The surface covered by this nanobody had two parts: a short helix rich in greasy side chains, with a loop trailing from its end, and a more polar patch on the neighboring strands. Both belong to a glyoxalase from an Actinomycetota bacterium.

Target sequence: MPKSVHHVNLSVPEDGARAEGDWLIAMLGYVEVEGGPDIQAMLEPMGRRVWWFEADDGSQVHLSPNPDHLVVSAAHTAIRLDDDLDPCIGRLEAGGFETRTLAFDGERHVFVTDPAGNLWELVGP

Starting nanobody: QVQLQESGGGLVQAGGSLRLSCAASGRTFNLVIMAWFRQTPGKEREFVAAIDLEDSTTLYADSVKGRLTISRGNAKNTVSLQMNVLKPDDTAVYYCAALSNEFGEYSLYWGQGTQVTVSS

Structure prediction before any mutation:
Amino acid sequence: MPKSVHHVNLSVPEDGARAEGDWLIAMLGYVEVEGGPDIQAMLEPMGRRVWWFEADDGSQVHLSPNPDHLVVSAAHTAIRLDDDLDPCIGRLEAGGFETRTLAFDGERHVFVTDPAGNLWELVGP
Amino acid sequence: QVQLQESGGGLVQAGGSLRLSCAASGRTFNLVIMAWFRQTPGKEREFVAAIDLEDSTTLYADSVKGRLTISRGNAKNTVSLQMNVLKPDDTAVYYCAALSNEFGEYSLYWGQGTQVTVSS
């Protein structure tokens, strides 16, 4: 039986990881994390890095810069926000990110497109 | 599933030279960096040198710059460390390390180490 999502790896444009990471932090509340100390010691001197972001439950988003980045229609990541949903919508709209809300099954389902063109669904009361 | 095998360690007098080699086997097609680290008993493992396998960029710790040279070996996924003008302070266990990037994920592999002893 699966336990939970460990991480999601998302494609971004080759130069898009910084903008995507900043959006995950500022809009969705992810925390940027580093790889372990040995991995960092090999990456940093070569100008390489991980693009890892952690949620409250320990699940992560990993970004893969990709020169062939493509958006797949309707494919999206859905995350649960409890009390943070309304503040999150506010931050998104203030930042110029258009949201679309659908309400069904007693919850709101808020859709938004991130800087890389990937679709997100934010779920809450 | 990458195995690293070091060779070339041994005893040498100060001022002498050694050449270490490291061969990677197994799932090696996504290796991006190979490196050498060293460790003396009671101290943290320290970086020595690295080579980026995609563009051959090299990097060295300040303590070894100009004396040690990392290079690609003749065989695929092999690196060498040419060690010149060796000092007693270079005495350590030398470890090969390799970093892969498969599916956007980094994995780090270590060899078992080879002893280098530099006598006065």
């Amino acid at each position: 039986m699966p336990k939970s999502v460990h991480h999601v790896n998302l494609s971004v444009p080759e130069d898009g990881a910084r903008a995507e990471g900043d959006w995950l932090i500022a809009m969705l509340g992810y925390v940027e994390v580093e790889g372990g100390p040995d991995i960092q010691a090999m990456l940093e001197p070569m100008g390489r890095r991980v693009w890892w972001f952690e949620a409250d439950d320990g699940s992560q988003v990993h970004l893969s810069p990709n020169p062939d980045h493509l958006v797949v229609s309707a494919a999206h990541t859905a995350i649960r926000l409890d009390d943070d949903l309304d503040p999150c919508i506010g931050r998104l709209e203030a930042g110029g990110f258009e949201t679309r809300t659908l309400a069904f099954d007693g919850e709101r389902h808020v859709f938004v497109t991130d800087p890389a063109g990937n679709l997100w669904e934010l779920v809450g009361p | 599933q990458v195995q690293l095998q070091e060779s070339g360690g041994g005893l040498v007098q100060a001022g002498g030279s050694l050449r270490l080699s490291c061969a990677a086997s197994g799932r090696t097609f996504n290796l991006v960096i190979m490196a050498w680290f060293r460790q003396t008993p009671g101290k943290e493992r320290e970086f020595v040198a690295a080579i980026d396998l995609e563009d051959s960029t090299t990097l060295y710790a300040d303590s070894v710059k100009g004396r040690l040279t990392i290079s690609r070996g003749n065989a695929k996924n092999t690196v060498s460390l040419q060690m010149n003008v060796l000092k007693p302070d270079d005495t350590a266990v030398y470890y090969c390390a390799a970093l892969s990037n498969e599916f956007g994920e980094y994995s780090l592999y270590w060899g078992q180490g080879t002893q280098v002893t530099v006598s006065s």

Numbering runs sequentially along each chain and follows no antibody scheme. All structures and effects on binding here were computed, and none was measured.

At the start, the target's Ile39, Met42, Leu43, Pro45 and Met46 lay against side chains from the nanobody's three CDR loops and its framework. Salt bridges flanked the helix, joining target Asp38 to binder Arg45 and target Arg48 to binder Asp52 and Glu54. CDR3 also reached the target's His7, Asn9 and His62 on the strands. Each variant below carried one substitution and was compared with the parent, meaning the best design up to that point.

The predicted call on L59M was better binding. In CDR2, both the old leucine and the new methionine rested on the target's Pro45. Elsewhere, binder Ile33 picked up target Leu43 and binder Thr57 picked up Met46. Methionine is unbranched and flexible, which may have let the nanobody settle more snugly along the helix. This variant became the parent.

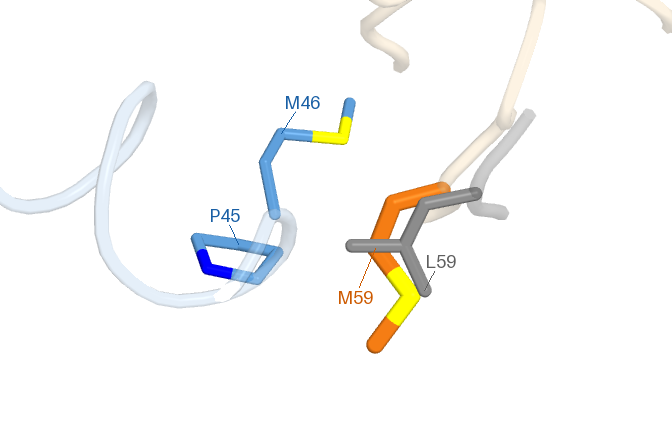
L59M beside target Pro45 and Met46, with the old side chain in gray, the new one in orange and the target's residues in blue. Dashes in these pictures mark polar contacts in a single prediction; the text follows the consensus of the predictions, so the two can differ.

E105N against the parent gave a large predicted advantage to the parent. Glu105, in CDR3, had hydrogen-bonded to the target's His7, Asn9 and His62 while lying against the His62 ring. Asparagine kept the bonds to His7 and Asn9 but lost His62, and the backbone of binder Gly104 let go of Asn9. A shorter, uncharged side chain apparently could not serve the whole polar cluster.

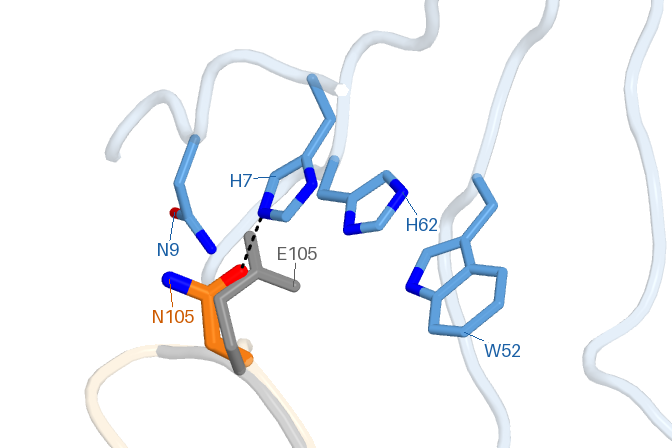
E105N with target His7, Asn9, Trp52 and His62.

Grafting A50K onto the parent loosened its predicted grip. The small CDR2 alanine had only grazed the target's Met46. Lysine reached Pro45 and Met46 and hydrogen-bonded to the backbone of Met42, so it actually made more contact. The likely catch was the cost of tucking a charged group among hydrophobic residues, away from water.

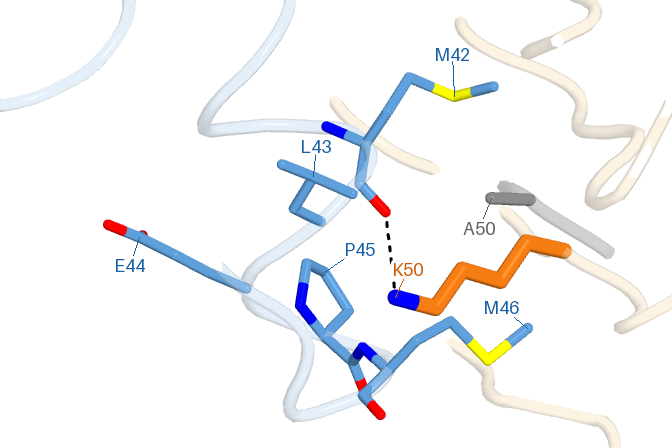
A50K with target Met42, Leu43, Glu44, Pro45 and Met46.

I'd call E105L a heavy loser for predicted binding. Leucine's side chain cannot hydrogen-bond, and in place of glutamate's network it merely brushed the target's Asn9. The bond from binder Gly104 went too. On the helix, binder Phe47 gained Pro45, but binder Ile33 lost Leu43 and binder Asp52 lost Met46. A greasy side chain seemed a poor partner for the polar strands.

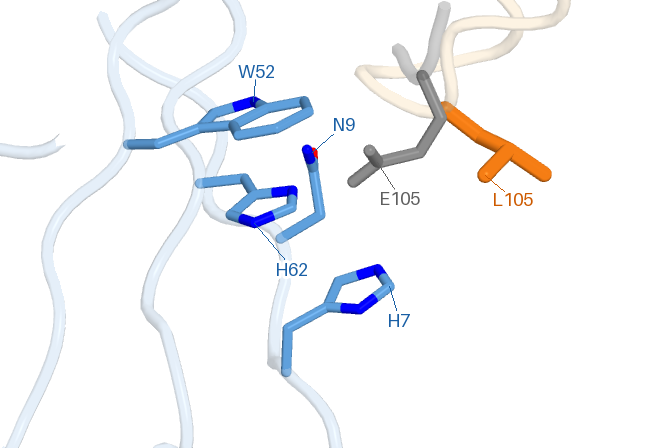
E105L with target His7, Asn9, Trp52 and His62.

With T57L, the deal was that the variant was predicted to bind about as well as the parent. Threonine and leucine at this CDR2 position both leaned on the target's Met46, and the extra hydrocarbon found no new partner. The parent kept its threonine.

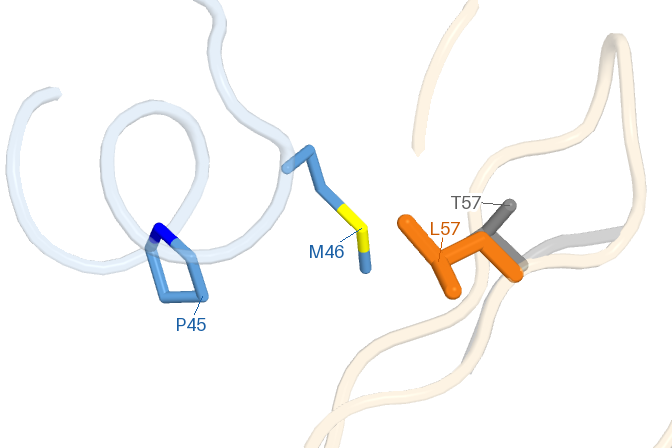
T57L near target Pro45 and Met46.

The model's output for A35R was severely impaired binding. Ala35, in CDR1, had sat against the target's Met42. Arginine kept that contact and hydrogen-bonded to the backbone of Ala41, but the interface rearranged around it. Binder Ile33 gained Arg48 and the backbone of binder Phe103 bonded to Asn9, while binder Asp52 lost Met46, Gly104 lost Asn9 and Glu105 lost its bond to His62. A long, charged residue probably needed more room than this spot offered.

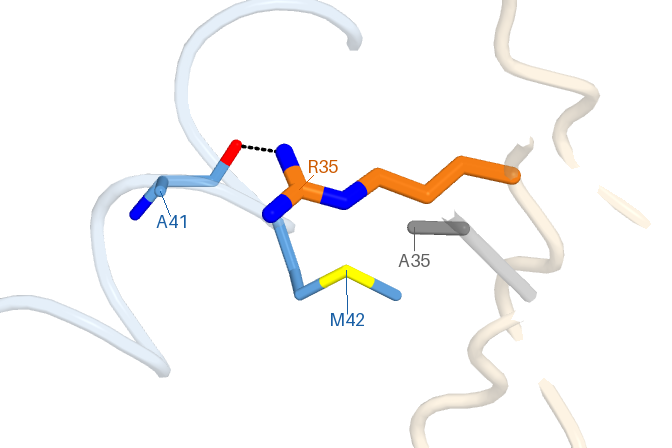
A35R beside target Ala41 and Met42.

For E105R, the computed call was far worse binding. Reversing the charge erased the hydrogen bonds to the target's His7, Asn9 and His62, leaving arginine only skimming Asn9 and Ser64. Binder Phe103 gained a backbone bond to Ser64, but Gly104 again lost Asn9. Together with the asparagine and leucine variants, this suggested that the site favored glutamate's particular combination of reach and negative charge.

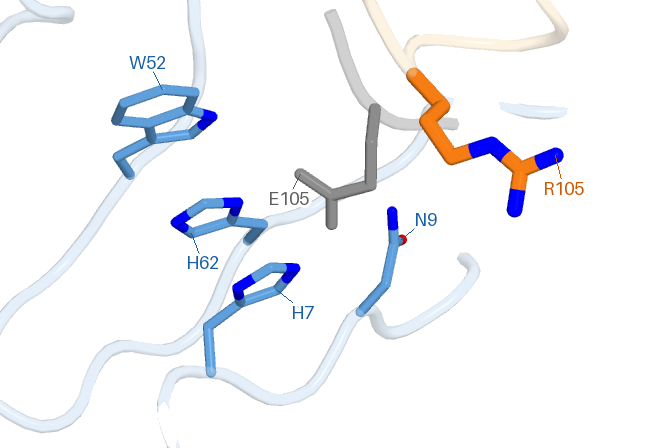
E105R with target His7, Asn9, Trp52 and His62.

L99I versus the parent was a tie in predicted binding. Leu99, in CDR3, nestled against the target's Met42 and Leu43, and isoleucine held both while adding Ile39. The two residues are equal in size and similarly greasy, which probably made them interchangeable here. Leucine stayed.

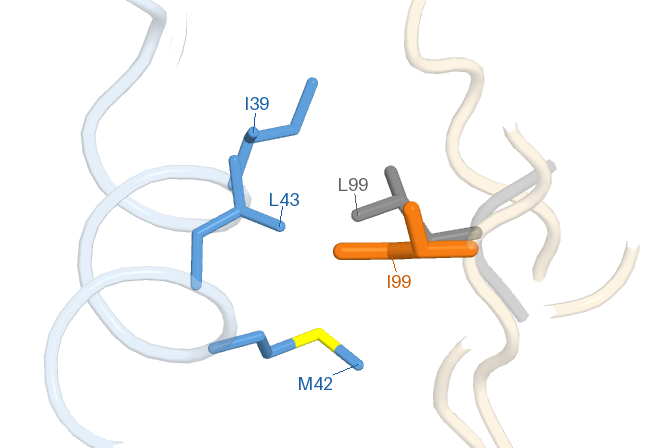
L99I with target Ile39, Met42 and Leu43.

Putting A98W into the parent left its modelled grip essentially unchanged. Alanine at this CDR3 position had made only glancing contact with the target's Met42, and the much larger tryptophan did no more. Its side chain presumably pointed away from the helix. The substitution was not kept.

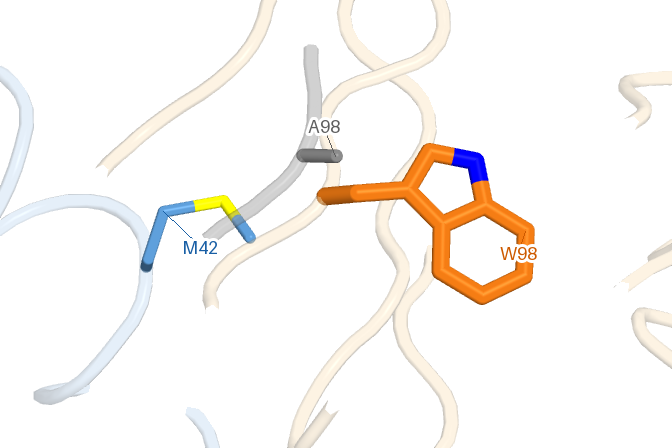
A98W near target Met42.

I'd rate F103N a big loser on predicted binding. Phe103, in CDR3, had hardly met the target, just brushing Asn9, and asparagine made a backbone hydrogen bond to Ser64. Yet binder Glu105 lost its bond to His62, Ile33 lost Leu43 and Thr57 lost Met46, although binder Phe47 gained Pro45. The phenylalanine may have helped shape the loop, a job that its direct contacts would not reveal.

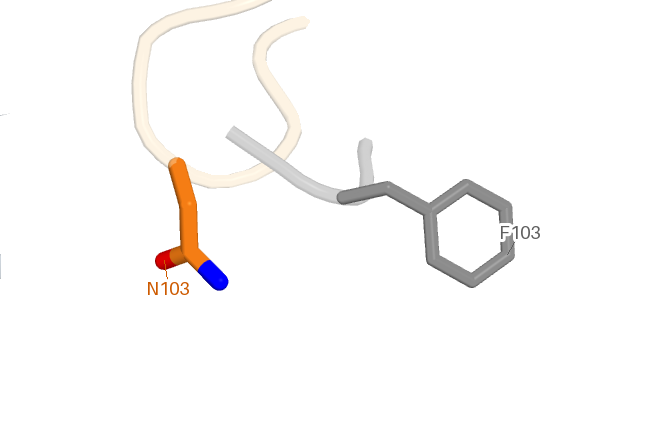
F103N, with the old binder laid onto the new pose and no target residue close enough to be drawn.

As for Y106P, the variant was expected to bind about the same. The CDR3 tyrosine had covered the target's Leu43 and Val50, whereas proline met the target's Ile39 and Trp52. Binder Ile33 also lost Leu43, and binder Leu108 lost Ile39. It looked like an even trade of one set of hydrophobic contacts for another, and tyrosine remained.

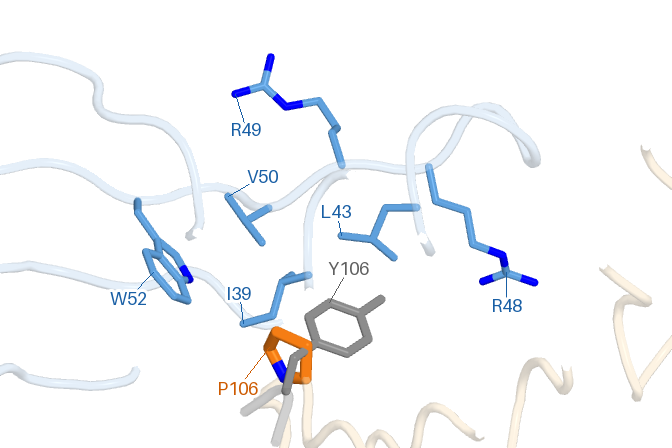
Y106P with target Ile39, Leu43, Arg48, Arg49, Val50 and Trp52.

The model reported essentially unaltered binding for D52N. The binder's Asp52, in CDR2, had touched the target's Met46 and formed a salt bridge with Arg48. Neutral asparagine kept only Met46, while binder Ile33 lost Leu43 and Thr57 lost Met46. The salt bridge was apparently dispensable, perhaps because binder Glu54 could also pair with Arg48. The parent carried on with aspartate.

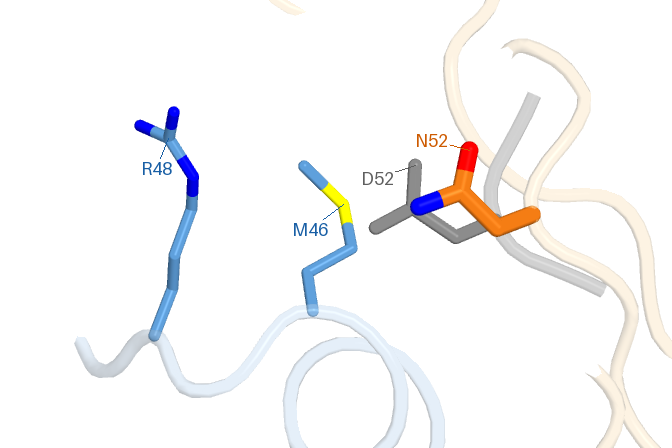
D52N beside target Met46 and Arg48.

The predicted verdict on A98V was better binding. Like alanine and tryptophan before it, valine only grazed the target's Met42, and the one new contact lay elsewhere, between binder Val32 and target Arg48. The contacts did not really explain the gain, though a compact, branched residue might have steadied the base of CDR3. The new parent was L59M + A98V.

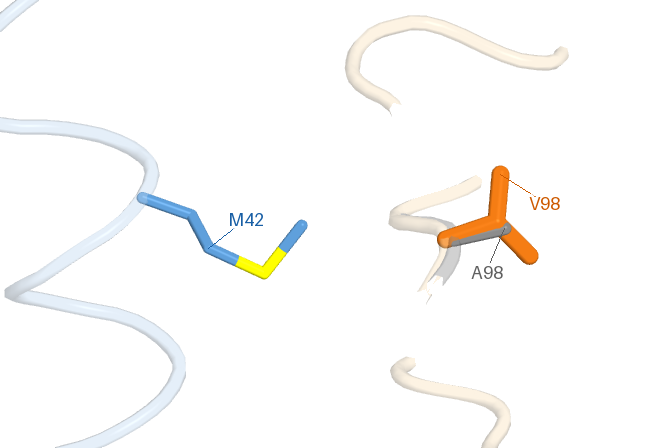
A98V near target Met42.

Between L99W and the parent, the predicted advantage went heavily to the parent. Leucine had fitted among the target's Ile39, Met42 and Leu43. With tryptophan, the model could not place the nanobody on the target with confidence, so there were no reliable new contacts to read. The double ring was plausibly too large for a space that had accepted leucine and isoleucine.

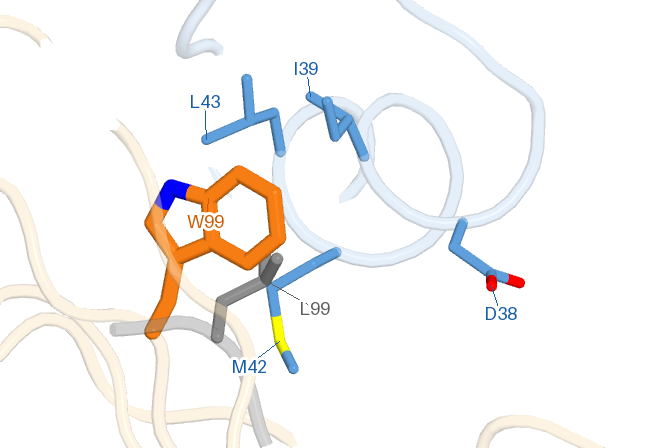
L99W with target Asp38, Ile39, Met42 and Leu43.

Adding N101Y to the parent improved its predicted grip. Asn101, in CDR3, had had no consistent partner on the target, while tyrosine lightly touched Ser64 and Pro65. Meanwhile, binder Val32 lost Arg48 and binder Tyr106 lost Val50. The ring may have covered a little more of the strand patch, but such faint contacts were at best a partial explanation. The parent became L59M + A98V + N101Y.

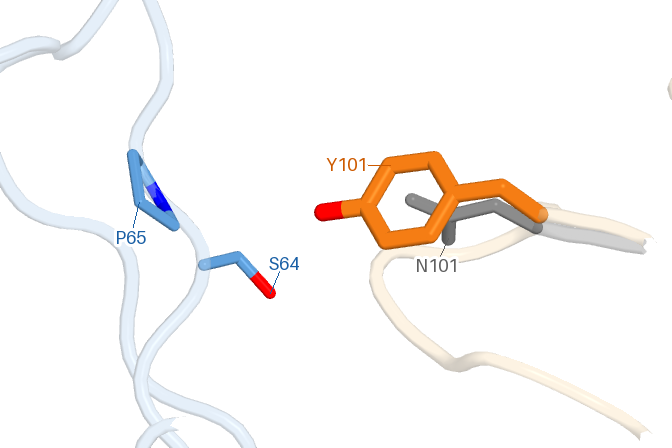
N101Y near target Ser64 and Pro65.

I'd call I33V neutral for predicted binding. Ile33, in CDR1, spanned the target's Met42, Leu43 and Met46, and valine, one carbon smaller, kept the methionines but fell short of Leu43. That contact had come and gone in other variants and seemed to matter little on its own. Isoleucine was retained.

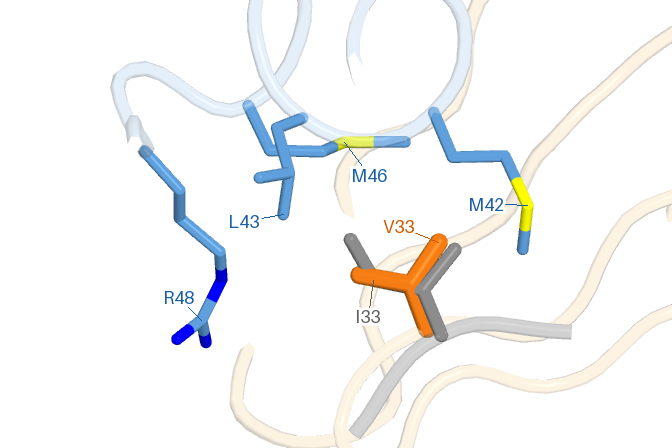
I33V with target Met42, Leu43, Met46 and Arg48.

The story with L99Y was much weaker predicted binding. Tyrosine kept leucine's contacts with the target's Met42 and Leu43, added Ile39 and hydrogen-bonded to the backbone of Asp38 and Met42. Binder Ile33, Phe47 and Ala50 gained Arg48, Pro45 and Met46, respectively. However, Ile33 lost Leu43, and the target's Asp38 lost both binder Phe37 and its salt bridge with binder Arg45. The ring seemed to make room for itself by shifting the helix against the framework.

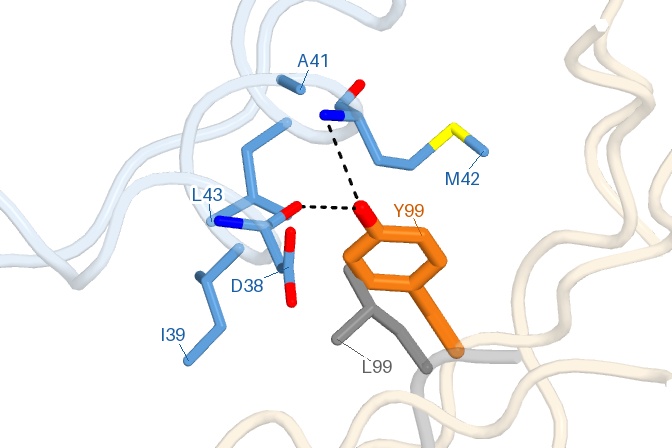
L99Y with target Asp38, Ile39, Ala41, Met42 and Leu43.

For L99F, the model returned sharply impaired binding. Phenylalanine also added the target's Ile39 to Met42 and Leu43, but binder Ile33 lost Leu43, and the framework's Phe37 and Phe47 lost Asp38 and Ala41, respectively. With no hydroxyl to blame this time, aromatic bulk was the likeliest problem for all three ring-bearing residues tried at this position.

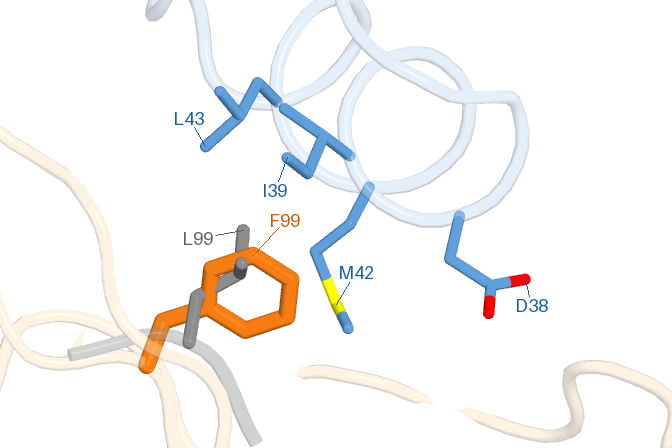
L99F with target Asp38, Ile39, Met42 and Leu43.

The best design overall was L59M + A98V + N101Y. It was predicted to bind far better than the starting nanobody, and its interface was modelled with confidence.

Final nanobody: QVQLQESGGGLVQAGGSLRLSCAASGRTFNLVIMAWFRQTPGKEREFVAAIDLEDSTTMYADSVKGRLTISRGNAKNTVSLQMNVLKPDDTAVYYCAVLSYEFGEYSLYWGQGTQVTVSS

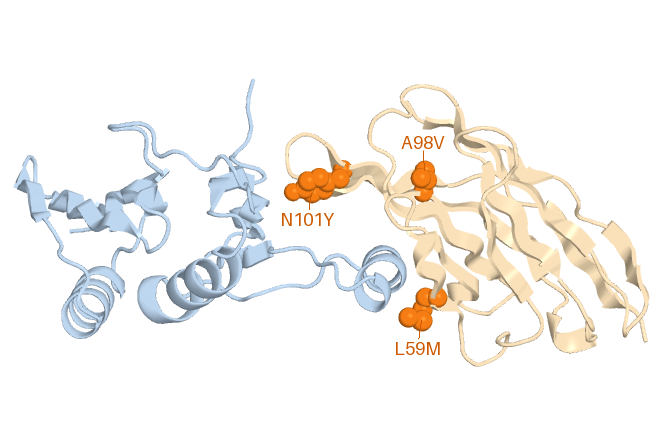
The whole final complex, with the target in pale blue, the binder in pale orange and the side chains that differ from the start as orange spheres.

For this target, the predictions favored a close hydrophobic fit around the helix. The target's Met42 sat at the center, surrounded by binder Ile33, Ala35, Phe37, Ala97, Leu99 and Leu108. Binder position 99 needed a medium-sized aliphatic side chain, leucine or isoleucine, and position 33 accepted isoleucine or valine. Alanine at 35 and 50 fared better than the long, positively charged replacements tried there. At one end of the helix, methionine at binder position 59 was preferred to leucine against Pro45. At the other, binder Arg45 and Trp110 held Asp38, though neither was varied.

On the strands, the predictions favored glutamate at binder position 105 to engage His7, Asn9 and His62, with Phe103 kept and the Gly104 backbone bonded to the target. Valine at 98 and tyrosine at 101 helped despite little direct contact, while binder positions 52, 57 and 106 each tolerated the substitution tried. The things to avoid were aromatic rings at 99, bulky positive charges against the helix and changes that pulled Glu105 away from His62. Extra contacts at a substituted residue were a poor guide when the rest of the interface had to move to allow them.